# A helical minibinder against a PTS transporter IIB subunit

The starting design is an 86-residue minibinder that rests its second and fourth helices against subunit IIB of a PTS mannose/fructose/sorbose transporter from Bacillota. All structures here are models, and the effects on binding are computed estimates that no experiment has tested.

Target: MKNIVLVRIDDRLIHGQIMTQWSRLYSPTEIMVVDDETCRDSFMTEVLLMAVPKEFKAVVADVDRAAEYLLQEAGEERILMLVKVPETVEALVDRGVDIRALNVGGMCKRAGRSTLYRNISSSPAENETLLRLQKRGVRVYVQVVPEDKEMEIDKVL

Starting design: NLYERAEKFIKKAKKKGNKSAVKRVKLLMRIYDKYGEENEKIKKLAEELLDELEKVFDEFDDEELLEELEQRIFQEFIDEFLEELQ

Co-folded model of the target and the binder:
Amino acid sequence: MKNIVLVRIDDRLIHGQIMTQWSRLYSPTEIMVVDDETCRDSFMTEVLLMAVPKEFKAVVADVDRAAEYLLQEAGEERILMLVKVPETVEALVDRGVDIRALNVGGMCKRAGRSTLYRNISSSPAENETLLRLQKRGVRVYVQVVPEDKEMEIDKVL
Amino acid sequence: NLYERAEKFIKKAKKKGNKSAVKRVKLLMRIYDKYGEENEKIKKLAEELLDELEKVFDEFDDEELLEELEQRIFQEFIDEFLEELQ
């Protein structure tokens, strides 16, 4: 199984905080975006990939392709994974991807969501998914920026 | 005309062998073409990006420093562009 150093939920996927603060903390070699809708949008895929400095490998994949890759034998890769919604993480776990921890970092307010913690919002369905992941042994925690203390999801729900 | 400015910049960048700057401005113009007519904020962001790129390209010759500055400028634009699309 490939070495996943961070799995983070972030609505904006790749942005400046990812490429500066989070990358410094986890020292990834590869940025992997897993989102089926984004993967089908070749223009947006190009926009996101252009935001990644050239020293990193970067890929946008759907769930099936991501799982296929991640289940391969580990090499030297250090993968920082970004997703938009908790359901994508559950789909990867369902396919046998070993995800040990999940950072809930960037879920913005929109229809159907209410405040989870500070400026992070979620829907009842998303909360159910996060709790299911926790029951399956995934450490689910809220952390917006690396300087924040990690807050376990069951402490904020 | 932003298209004319972008084409002039691309020609300059090609002469200096700066392939990454060429790719960035080509992507900028695709964003501008798709969104710029109907979204004034994206139009302004595109103009500001090109302004900043032109300034650093004219001011600096150090290849490593120029690449770092271009990456930071482009990253800021992408952040604001994606925020506007949300």

Binder helix 2 covers a largely hydrophobic helical face formed by target F43, E46, V47 and M50. Helix 4 shares that face and extends to target A51, P53, H15 and G16. Each step mutates the baseline, the best design so far, and is compared with it.

## Step 1: K23R/E48K

Binder K23 in helix 2 grazes target M50, while binder E48 in helix 3 has no lasting target contact. Predicted binding is essentially unchanged, and the baseline stays. The new arginine lies near the like charge of target K54, and the new lysine stays out of the interface.

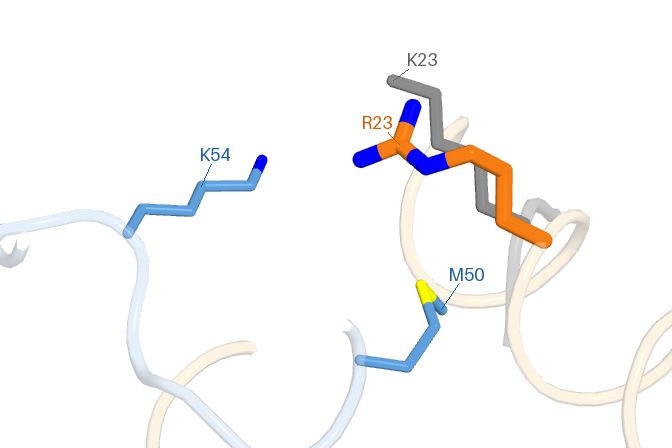
K23R with target M50 and K54; the old side chain is gray, the new one orange and target residues blue. The close-ups each come from a single predicted structure, whose polar contacts are dashed; the description keeps to bonds found in a majority of the models.

## Step 2: Y35H/Q71F

Y35 in helix 2 leans on target F43, and Q71 in helix 4 touches target P53 and hydrogen-bonds to the backbone of target A51. The double mutant is a poorer predicted binder and is dropped. F71 lies along target A51, V52 and P53, but H35 hardly reaches F43, and binder F74 loses target M50. Either mutation could be responsible.

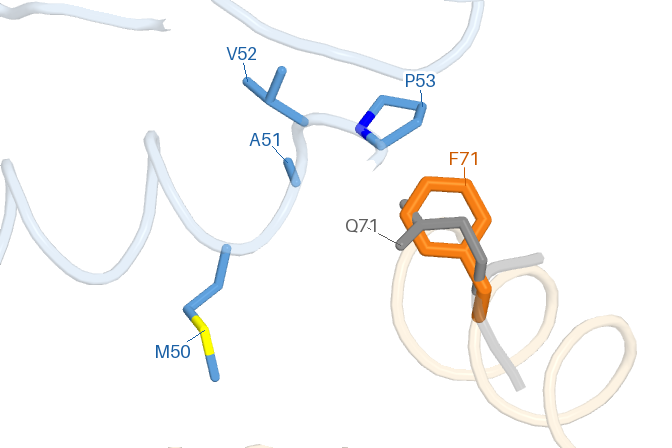
Q71F with target M50, A51, V52 and P53.

## Step 3: R30M/L85D

R30 in helix 2 contacts target F43 and forms a salt bridge with target E46. L85 in helix 4 brushes target M44. Predicted binding is sharply reduced, and the pair is discarded. The model no longer places the binder reliably, so new contacts cannot be read. Losing the salt bridge or putting a charge near a hydrophobic surface could each be costly.

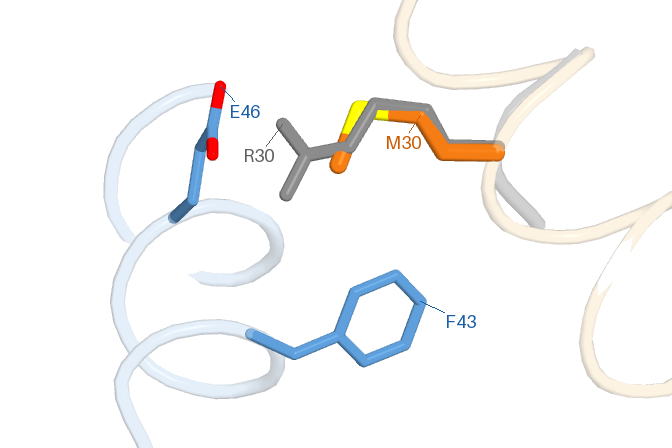
R30M with target F43 and E46.

## Step 4: Q75M

Q75 in helix 4 sits against target G16. With methionine, predicted affinity is about the same, and glutamine stays. M75 reaches target H15, G16, M19 and A51, so broader contact alone need not bring a gain.

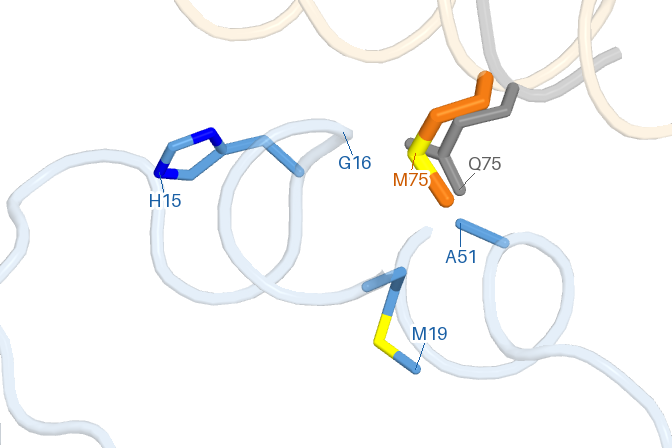
Q75M with target H15, G16, M19 and A51.

## Step 5: Q71F/I78V

Q71 meets target P53 and the A51 backbone, while I78, also in helix 4, rests on target V47. Predicted binding is improved, and this becomes the baseline. F71 covers target A51, V52 and P53, V78 touches both V47 and A51, and binder E67 gains a salt bridge with target K54. An aromatic ring plausibly suits the nonpolar proline loop, and the smaller valine may let the helix settle, though neither effect is isolated.

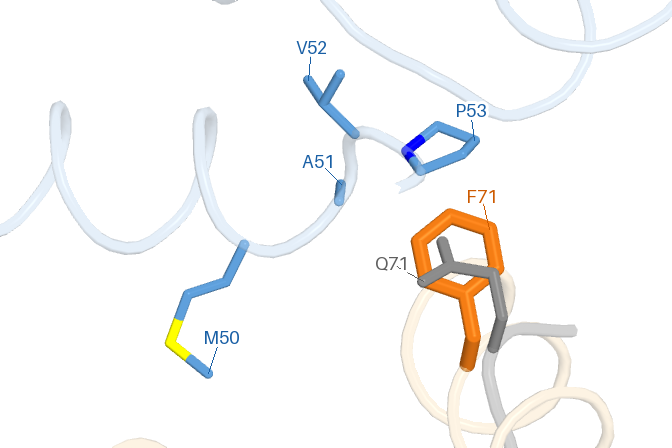
Q71F with target M50, A51, V52 and P53.

## Step 6: L85F

In the new baseline, L85 lies against target M44. Phenylalanine gives lower predicted affinity and is not kept. The ring finds no stable target contact, and binder R24 loses target M50, although binder I31 gains target V47. The rigid ring probably fits this edge less well than leucine.

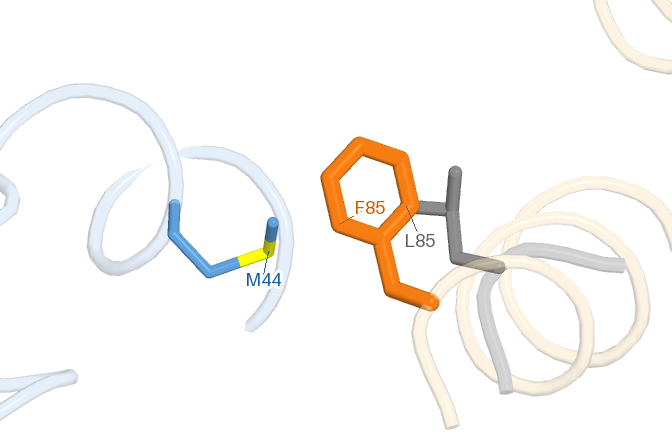
L85F with target M44.

## Step 7: R24Y/F71W

R24 in helix 2 contacts target M50, and F71 spans target A51, V52 and P53. This variant is expected to be a weaker binder, so the baseline holds. Y24 only skims M50, and W71 retains just P53. Both larger rings make poorer contact, leaving the cause unresolved.

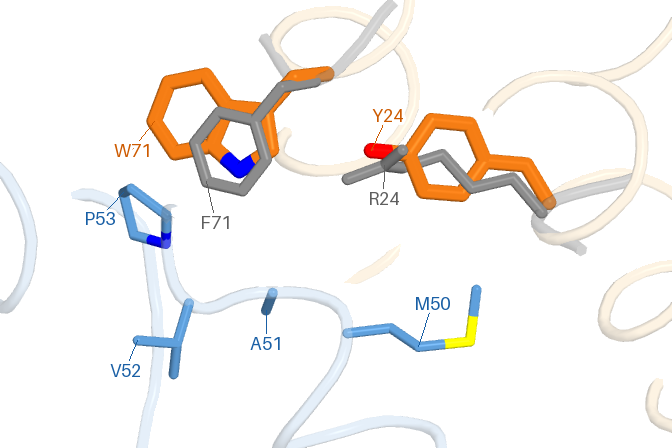
R24Y/F71W with target M50, A51, V52 and P53.

## Step 8: E83Q

E83, late in helix 4, lies at the fringe of target R12. Predicted binding is effectively unchanged, and glutamate remains. Q83 makes similarly marginal contact, suggesting that the charge contributes little in this baseline.

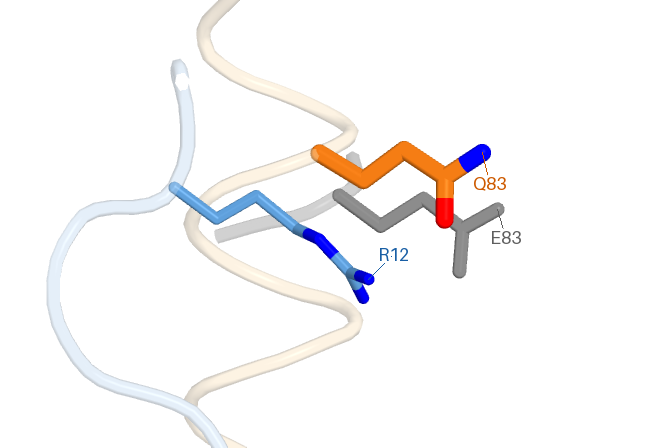
E83Q with target R12.

## Step 9: R24Y/R30M

R24 touches target M50, while R30 contacts target F43 and pairs with target E46. Predicted affinity holds roughly level, and neither mutation is adopted. Y24 keeps M50, and M30 keeps F43 without the salt bridge. Binder K23 gains M50 as binder L27 loses E46. The bridge appears dispensable, which points toward L85D as the problem in step 3, although the baseline was different then.

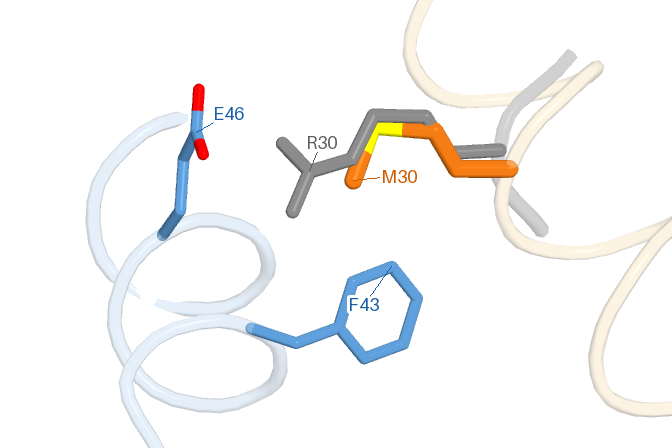
R30M with target F43 and E46.

## Step 10: D79N

D79 in helix 4 touches target H15 and hydrogen-bonds to the backbone of target G16. The asparagine variant is a poorer predicted binder and is set aside. Both interactions survive, and binder I31 gains target V47, so the contacts do not explain the loss. A charged carboxylate may accept the backbone hydrogen bond more strongly than a neutral amide.

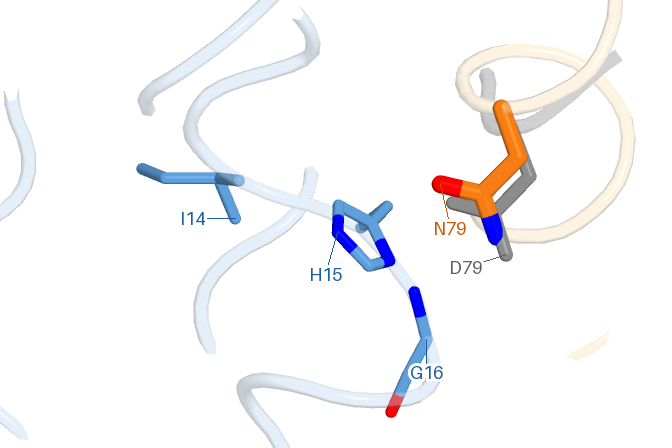
D79N with target I14, H15 and G16.

## Step 11: K34I

K34 in helix 2 lies against target F43. Isoleucine reduces predicted binding, so lysine stays. I34 still touches F43, and the contacts offer no explanation. A flexible chain with a charged tip may suit this spot better than a branched hydrophobe.

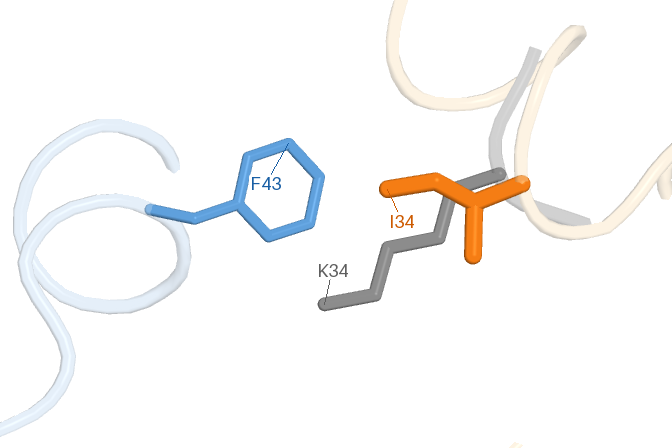
K34I with target F43.

## Step 12: F71W

F71 covers target A51, V52 and P53. Predicted affinity is lower with tryptophan, and phenylalanine is retained. W71 touches target M19 and P53 and hydrogen-bonds to the A51 backbone, but it gives up V52, and binder Q75 loses its own bond to that backbone. The indole seems too bulky to lie along the loop, which could also account for step 7.

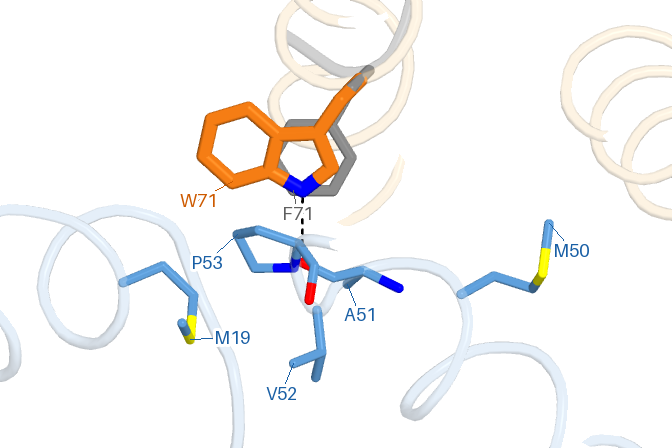
F71W with target M19, M50, A51, V52 and P53.

## Step 13: F74Y

F74 in helix 4 rests on target M50. Tyrosine is expected to make a much stronger binder, and it enters the baseline. Y74 contacts target M50 and A51 and hydrogen-bonds to the backbone of target V47. Binder R24 gains a bond to the M50 backbone and binder K23 gains contact with M50, while binder F81 leaves V47. The added hydroxyl likely anchors the ring to a backbone carbonyl while preserving hydrophobic contact.

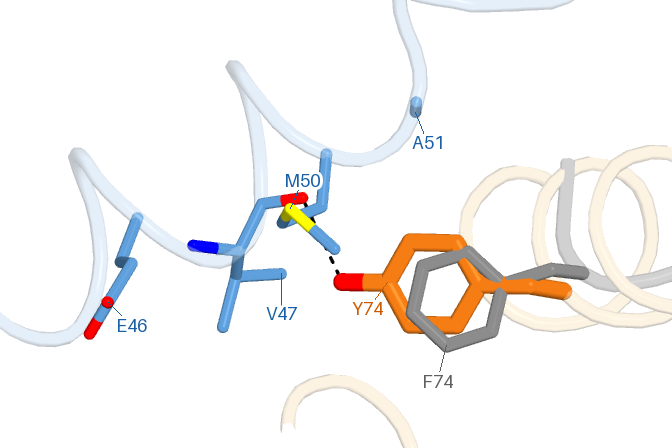
F74Y with target E46, V47, M50 and A51.

## Step 14: K23R/L49A

K23 now touches target E46 and M50 and forms a salt bridge with E46. Binder L49 in helix 3 has no persistent target contact. Predicted affinity is higher, and both mutations are carried forward. R23 keeps the same partners and A49 stays off the interface, so the contacts do not reveal the cause. Arginine may pair better with E46, a partner it lacked in step 1, or alanine may act through the binder's fold.

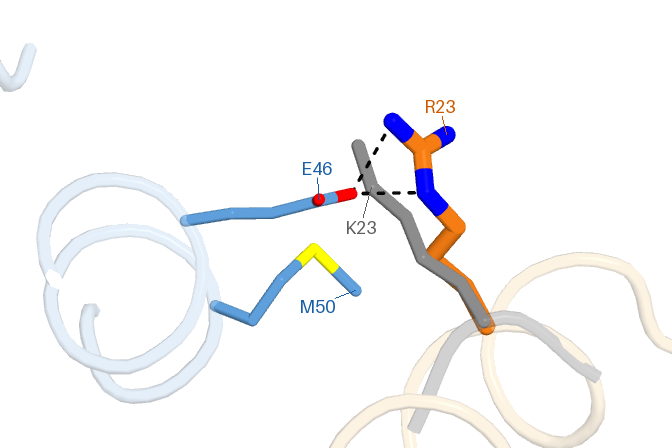
K23R with target E46 and M50.

## Step 15: Y74E

Y74 lies on target M50 and A51 and bonds to the V47 backbone. The glutamate variant is a far poorer predicted binder and is rejected. E74 scarcely reaches M50, binder R23 loses target E46, and binder L27 loses target F43. Contacts gained by binder R30, K34 and F81 do not compensate. Glutamate probably fails because it neither covers the nonpolar surface nor donates a hydrogen bond to a carbonyl.

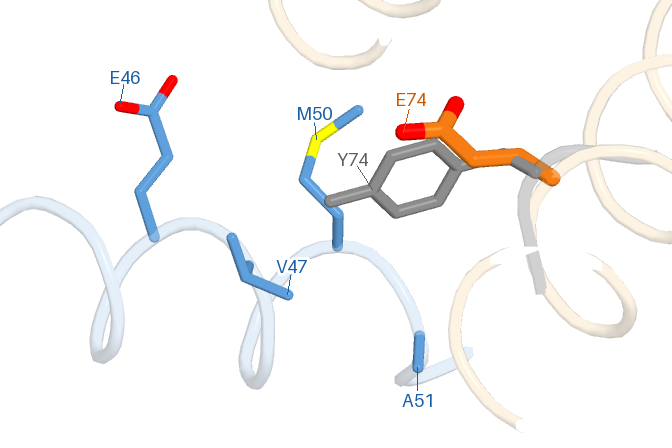
Y74E with target E46, V47, M50 and A51.

## The resulting design

The best design comes from step 14 and carries K23R/L49A/Q71F/F74Y/I78V. Its predicted binding is greatly improved over the start, and its interface is modeled with confidence.

Final design: NLYERAEKFIKKAKKKGNKSAVRRVKLLMRIYDKYGEENEKIKKLAEEALDELEKVFDEFDDEELLEELEFRIYQEFVDEFLEELQ

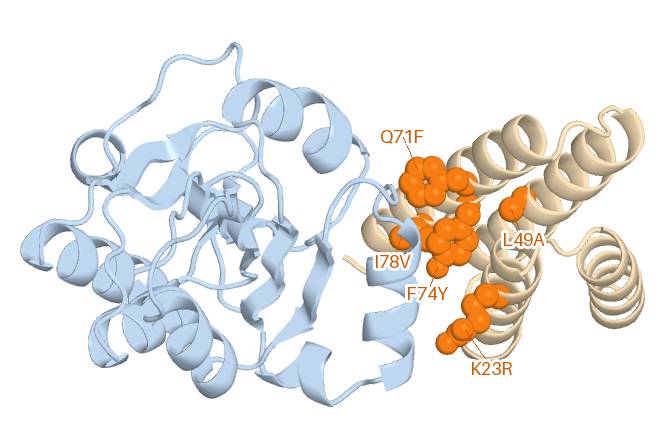
The final complex, with the target pale blue, the binder pale orange and side chains that differ from the start as orange spheres.

## What this target wants

The predictions favor nonpolar cover over target F43, V47, M50 and A51, supplied by binder L27, I31, Y74 and V78. Tyrosine at binder position 74 has the clearest support, combining a ring with a backbone hydrogen bond. At 71, phenylalanine suits the target's P53 loop, and at 79, aspartate is preferred beside target H15 and G16.

Around this core, the best model pairs binder R23, E67 and E83 with target E46, K54 and R12, respectively, though none of these bridges is shown to be essential. The predictions argue against glutamate at binder position 74, tryptophan at 71, asparagine at 79, isoleucine at 34, and phenylalanine or probably aspartate in place of L85.